How does a small protein grip a surface where oily and charged side chains lie side by side? This site, on a DUF5615 domain-containing protein from an Omnitrophica bacterium, mixes leucines and isoleucines with arginines, lysines and aspartate. A binder must cover the nonpolar patches without stranding a charge.

Target sequence: MRFLIDECVLGKTVKLLRNSGFSVITIQELGKASATNGTVINIANKEKSVIITTDLDFGNLILYPLGSHPGIIVLRPRLDTPEAIDDVHRILLSLLKELKSSEIKESLIIVDRNKYRIKK

The starting design is a 64-residue minibinder with two helices joined by a loop: QKTREELERELLEEFDDAFFAIWDAVAARRGGGFIFLGEDEELNRAEDRILERFKRRWDELRRQ

Predicted structure:
């Protein structure tokens, strides 16, 4: 399973995912820095890659209906502290180990510090 | 007088507030610790009802 990493996501998160063996590519690496959310969706659909982002707009089902994208994971630490970020990372890695590709693809997943939600 | 764009943004923000309020309320009722919420049928139905209501308002705004 491939992940497309939105520009707002911390470099620490990208490194964590790669070090854990996940296939990730960033918007910046594709030469698409400053891409709009619509452009990110289009790239994700073309590349059949699940989006990872911290932009809560991606969690809006009116803007990005289920079935219109290959899957979106929104990281929601709520605070920009190392502790909140580490907590969200722990939940993210746990869900990526627990869930099958079929459970992640075409879903909306929202990751908080101590929980995650799947809407499918 | 608000623009169409301002009305659209307000509607999307109102939807986000309602959607996350339901999610946060369910999480609070279940207590702390690790929580998986994706397969809760009551939560899914509540979210679907809210989504349907706001989607209708969204579609009406965009028809103008």
């Amino acid at each position: 399973m491939r992940f497309l990493i939105d520009e707002c996501v911390l470099g620490k998160t990208v490194k964590l995912l790669r070090n854990s063996g996940f296939s990730v590519i960033t918007i910046q690496e594709l030469g698409k820095a400053s891409a709009t959310n619509g452009t990110v969706i289009n790239i994700a659909n073309k590349e059949k890659s699940v989006i990872i982002t911290t932009d809560l707009d991606f969690g809006n089902l009116i803007l990005y209906p289920l079935g219109s994208h290959p899957g979106i994971i929104v990281l929601r630490p709520r605070l920009d502290t190392p502790e909140a970020i580490d907590d969200v990372h722990r939940i993210l890695l746990s869900l990526l180990k627990e869930l099958k590709s079929s459970e992640i693809k075409e879903s909306l997943i929202i990751v908080d510090r101590n929980k995650y939600r799947i809407k499918k | 007088q608000k623009t169409r764009e301002e009305l659209e943004r307000e509607l999307l923000e109102e939807f986000d507030d309602a959607f996350f309020a339901i999610w946060d309320a369910v999480a609070a009722r279940r207590g702390g610790g690790f929580i998986f919420l994706g397969e809760d049928e009551e939560l899914n139905r509540a979210e679907d009802r809210i989504l349907e209501r706001f989607k209708r308002r969204w579609d009406e705004l965009r028809r103008q």

Every structure and binding effect described here is a computed prediction, with nothing measured. Each mutant is made from the baseline, the best design so far, and compared with it. Residues belong to the binder unless marked as the target's.

Q: What does F15H+W23E do to predicted affinity?

A: It reduces it, and no reliable pose emerges. In the baseline's first helix, F15 rests on target N60 and I62, while W23 spreads over target R76, I110, R117 and their neighbours. Both swaps replace a nonpolar ring with something more polar, and their effects cannot be separated.

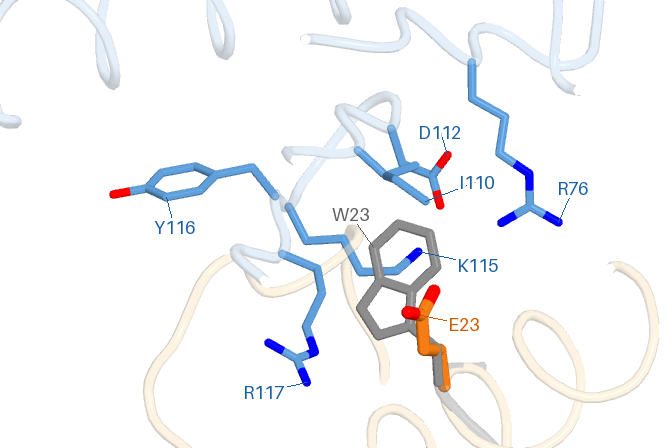
W23E, laid onto the earlier pose near target R76, I110 and R117, with the old side chain gray, the new one orange and target residues blue. The close-ups each come from a single predicted structure, whose polar contacts are dashed; some don't hold up in repeat predictions, and the text doesn't count them.

Q: What is the expected affinity change for F34H+F36A+K55D?

A: A large decrease, with no dependable pose. Loop residues F34 and F36 both lie against target Y116, also reaching target I91 and I118 respectively, whereas K55 in the second helix only grazes target I62. Losing the loop's nonpolar cover is a plausible cause.

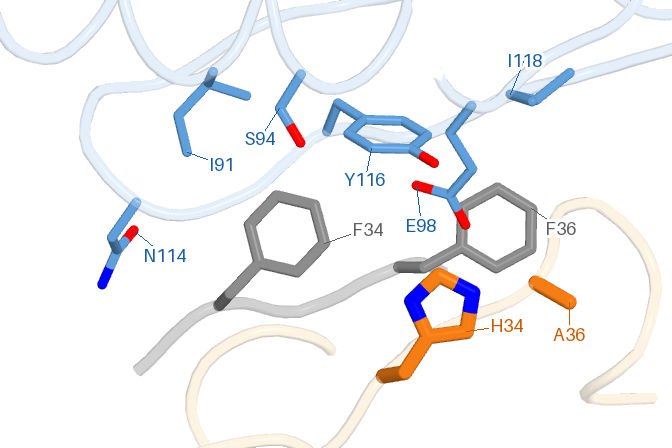
F34H+F36A, laid onto the earlier pose near target I91, Y116 and I118.

Q: Would dropping F15H+I35K+E60A from the panel mean missing a better binder?

A: No, predicted binding declines. H15 still meets target N60 and I62, but K35 loses the backbone hydrogen bonds that I35 makes to target N114 and Y116, and F19 leaves target L61. Position 60 has no steady contact either way. F15H recurs in a weaker mutant, which casts suspicion on it without isolating it.

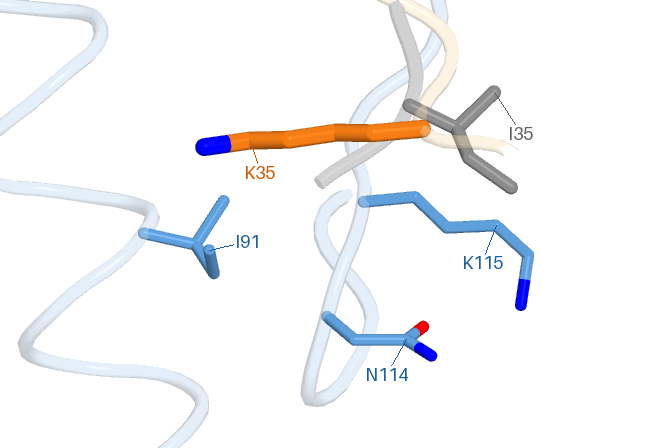
I35K beside target I91, N114 and K115.

Q: Does N44E+F54L+K55V favour or disfavour predicted binding?

A: It strongly disfavours it, leaving the pose uncertain. In the second helix, N44 hydrogen-bonds to target R117 and, through a backbone link, K119; F54 and K55 just brush target I62. Glutamate's charge should suit this basic spot, so its length or the accompanying swaps may be responsible.

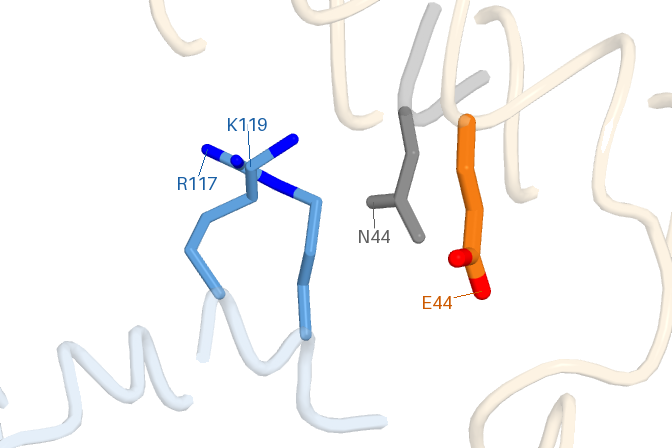
N44E beside target R117 and K119.

Q: Would L12T+W23D+F34H be expected to bind any differently from the baseline?

A: Yes, far more weakly, and the mutant cannot be placed with confidence. L12, in the first helix, normally covers target I62 and L63. Shrinking it while making W23 and F34 more polar probably strips too much nonpolar surface from across the interface.

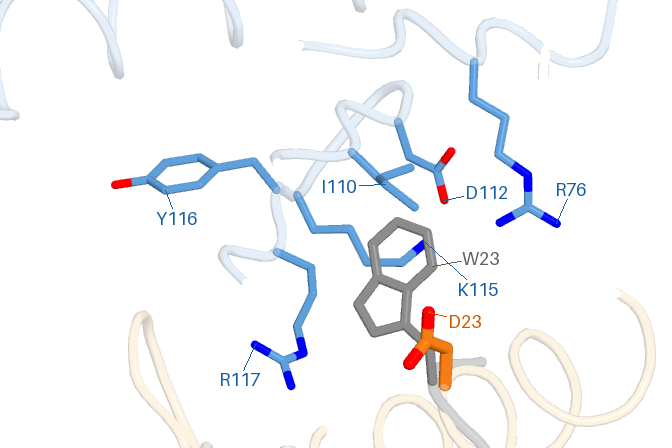
W23D, laid onto the earlier pose near target R76, I110 and R117.

Q: Good or bad for predicted binding: D16N+W23E+I35K?

A: Good, and this mutant becomes the baseline. In the first helix, D16 hydrogen-bonds to target N60 but sits near the like charge of target D57; neutral N16 instead bonds to the backbone of target L56. E23 gives up tryptophan's broad coverage, yet keeps target I110 and forms a salt bridge with target R117. K35 trades backbone bonds for a hydrogen bond to target S94 and a salt bridge to target E98. F19 gains target L108 and K119, and F20 gains target L56.

W23E and I35K each appear earlier in weaker mutants alongside F15H, so company matters. Relief of charge repulsion may help here, but no swap earns sole credit.

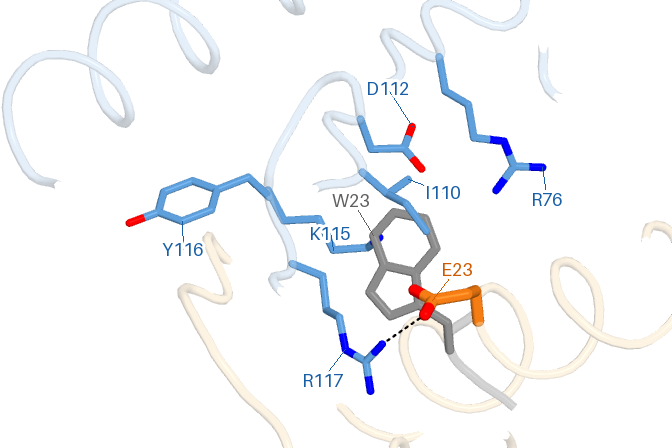
W23E among target R76, I110, K115 and R117.

Q: What does D24E+F36M do to predicted affinity?

A: It lowers it. D24, in the first helix, pairs with target R76 and R78, but the longer E24 keeps only the latter. M36 lies against target R117, as F36 now does in the baseline. N16 and F20 also lose target L56, and E23 approaches the like charge of target D112. Aspartate's shorter reach may fit the arginines better.

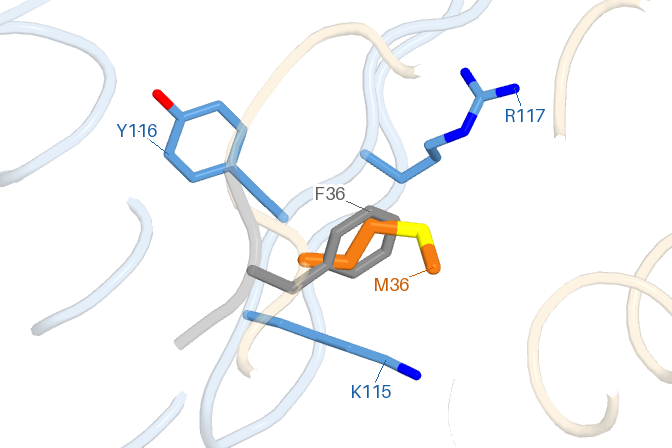
F36M beside target K115, Y116 and R117.

Q: What affinity change is expected for N16H+A27V+L37V?

A: A decrease. H16 touches target L56 but lacks asparagine's hydrogen bond to its backbone. V27 loses alanine's faint contact with target K115, while V37 in the loop sits closer against target Y116. E23 leaves target I110 for K115 and D112, and F19 loses target L108 and K119, suggesting a less snug first helix.

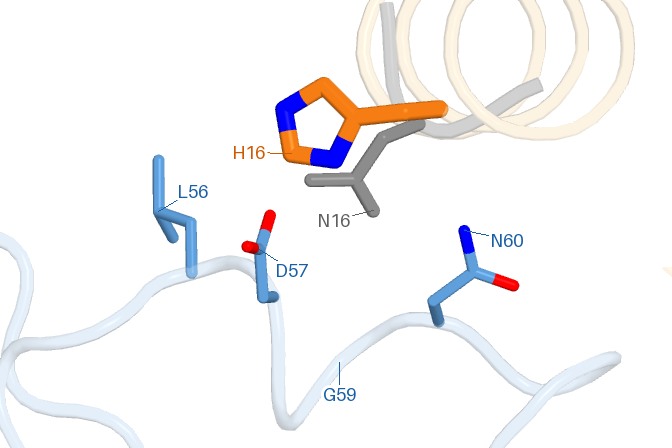
N16H beside target L56, D57 and N60.

Q: If L12Y+E47Y were left off the panel, would a better binder be missed?

A: No, predicted binding falls sharply and no trustworthy pose remains. Tyrosine may be too bulky where L12 meets target I62 and L63. In the second helix, it also removes the charge with which E47 pairs with target R117 and K119.

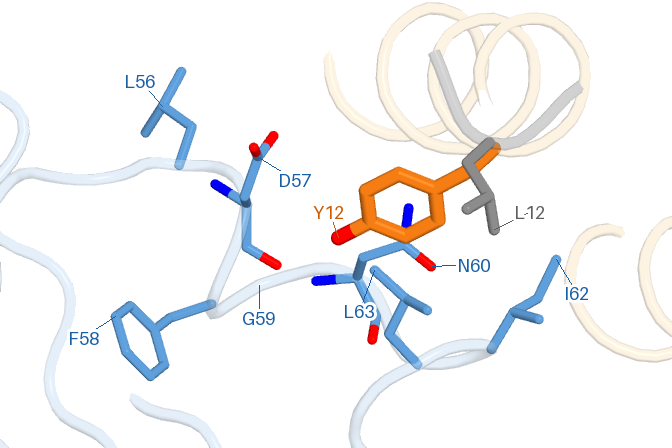
L12Y, laid onto the earlier pose near target N60, I62 and L63.

Q: Is E39F+L43K+F54W predicted to favour or disfavour binding?

A: It disfavours binding, and the pose shifts. E39, in the loop, rests on target I118, whereas F39 only skims target K120. In the second helix, K43 exchanges leucine's contact with target R117 for a hydrogen bond to the backbone of target I118. W54 gains a hold on target N60 and I62, but L12 slides off target I62 and L63. The larger ring may displace it, so new contacts need not add up to a gain.

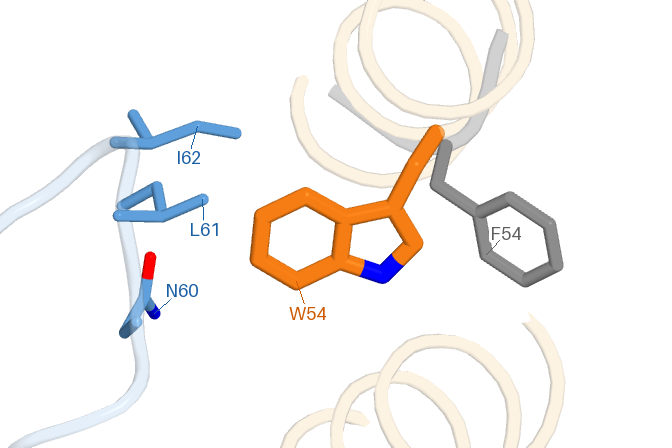
F54W near target N60, L61 and I62, with the old binder laid onto the new pose.

Q: Would G32L+L37D+F54N change how tightly the binder is predicted to hold on?

A: Yes, it holds far more weakly, with no convincing pose. G32, L37 and F54 make only glancing contact with target N114, Y116 and I62 respectively, so the contacts explain little. The loop may need glycine's flexibility, or the nonpolar residues may support the binder's own fold.

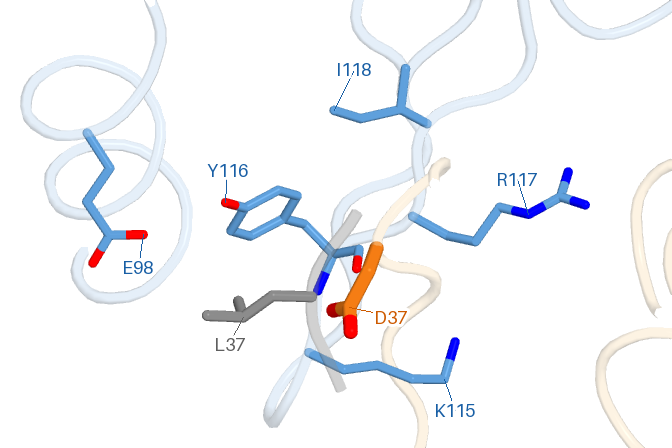
L37D, laid onto the earlier pose near target K115, Y116 and R117.

Q: Good or bad for modelled binding: F20R+G33M?

A: Very bad, and the pose is unresolved. F20, in the first helix, nestles against target L56, R76 and I110. Arginine would bring positive charge to a partly oily patch that already carries one. G33 scarcely reaches target N114, though replacing it could restrict the loop.

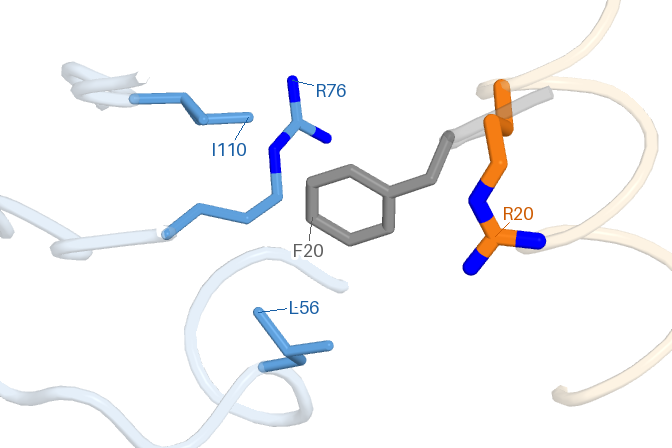
F20R beside target L56, R76 and I110.

Q: What does L51I+K55Q do to computed affinity?

A: It leaves it about the same, and the baseline stays. In the second helix, I51 preserves leucine's contact with target L61, while Q55 and F54 settle against target I62. Meanwhile N16 switches from target L56 to N60, and F19 loses target L108 and K119. Gains and losses may cancel.

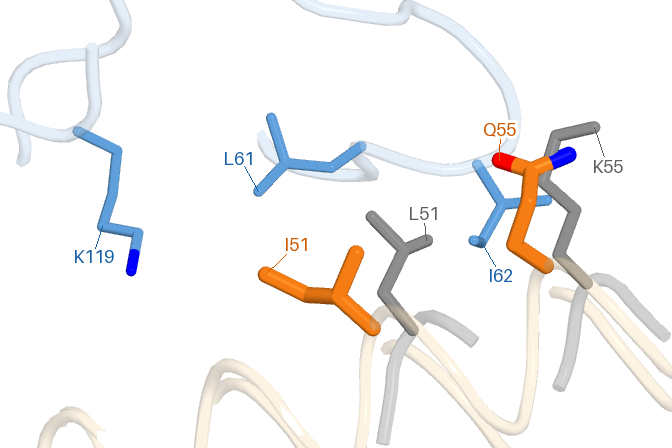
L51I+K55Q near target L61, I62 and K119.

Q: How is affinity expected to change with F36N+L43F?

A: It drops steeply, with no reliable placement. F36 and L43 both lean on target R117, whose side chain offers nonpolar surface as well as charge. Asparagine would cover it poorly, and a rigid ring at position 43 might crowd it.

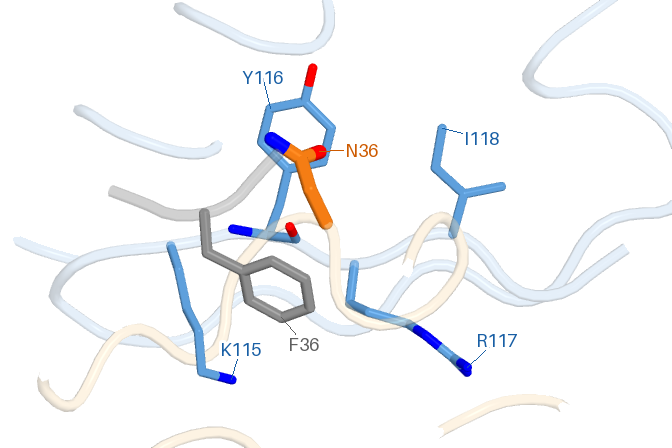
F36N, laid onto the earlier pose near target K115, Y116 and R117.

Q: Would skipping F19V+E23Q mean passing over a better binder?

A: No, predicted binding is much weaker and the pose doubtful. In the first helix, F19 spans target L108, I110 and K119, a reach valine probably cannot match. Glutamine keeps roughly the shape of E23 but cannot form its salt bridge with target R117. Either loss could matter.

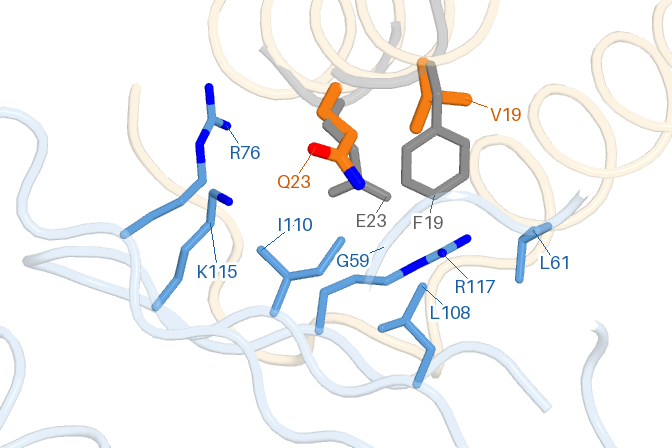
F19V+E23Q, laid onto the earlier pose near target L108, I110 and R117.

Q: In the model, does F20Y+E47Y favour or disfavour binding?

A: It strongly disfavours it. Y20 keeps phenylalanine's contacts and hydrogen-bonds to the backbone of target L56, while N16 loses its own bond there. R9 gains a salt bridge to target D57. Y47 lies against target L61 and K119 but forfeits the salt bridges to target R117 and K119. Both mutants carrying E47Y fare much worse, which suggests that this charge matters.

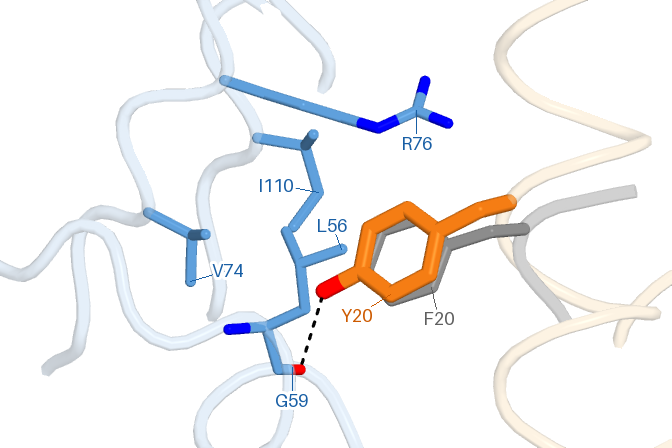
F20Y beside target L56, R76 and I110.

Q: Would N44D+W58Y be predicted to bind any differently from the baseline?

A: Yes, more strongly, and both swaps are carried forward. D44 turns asparagine's hydrogen bond to target R117 into salt bridges with target R117 and K119, keeping the backbone link to the latter. Further along the second helix, Y58 rests on target I62 as tryptophan does. The added charge is the likelier contributor, though it is not isolated. The earlier N44E mutant, with different companions and baseline, warns that an acid here is no guarantee.

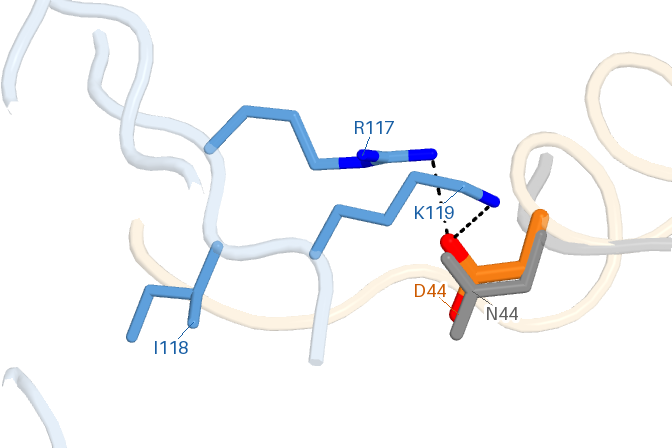
N44D beside target R117, I118 and K119.

Q: Good or bad for expected binding: L43F+E47K?

A: Very bad, with no credible pose. Lysine replaces the acid paired with target R117 and K119, so attraction probably turns to repulsion. L43F, also beside target R117, again appears in a much weaker mutant and may share the blame.

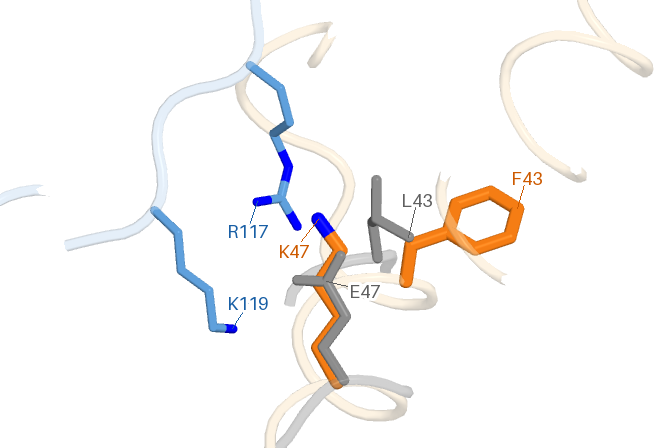
L43F+E47K, laid onto the earlier pose near target R117 and K119.

The best design overall carries D16N+W23E+I35K+N44D+W58Y. It is predicted to bind far better than the start, with a confidently modelled interface.

Final sequence: QKTREELERELLEEFNDAFFAIEDAVAARRGGGFKFLGEDEELDRAEDRILERFKRRYDELRRQ

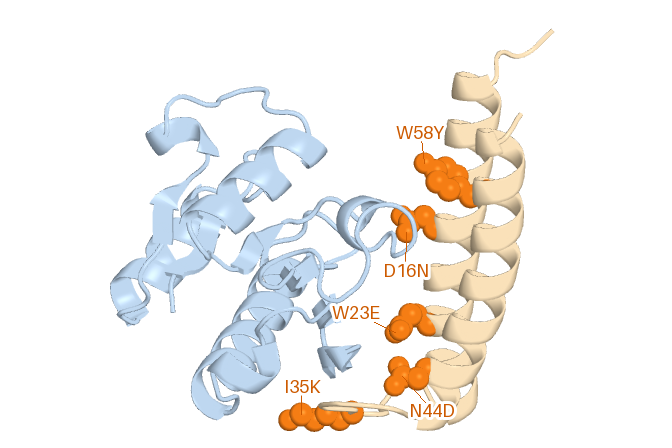
The final complex, with the target pale blue, the binder pale orange and side chains that differ from the start as orange spheres.

For this target, the predictions favour acids facing its basic residues: E23 at target R117, D24 at target R76 and R78, and D44, E47 and D48 around target R117 and K119. Near target D57 they favour neutral N16, which bonds to the backbone of target L56.

Nonpolar contacts carry much of the rest. L12, F15, L51 and Y58 cover the target's L61 to L63 loop, F19 and F20 lie around target I110, and F36 and L43 lean on target R117. The binder's loop also pairs its backbone with target Y116 and I118, while K35 keeps no clear contact in the final model.

The predictions discourage removing or reversing the charge at position 47, putting arginine at 20, adding bulk at 12 or 43, and shrinking the rings at 19 and 36. Because every mutant combines swaps, these preferences for single positions remain inferences.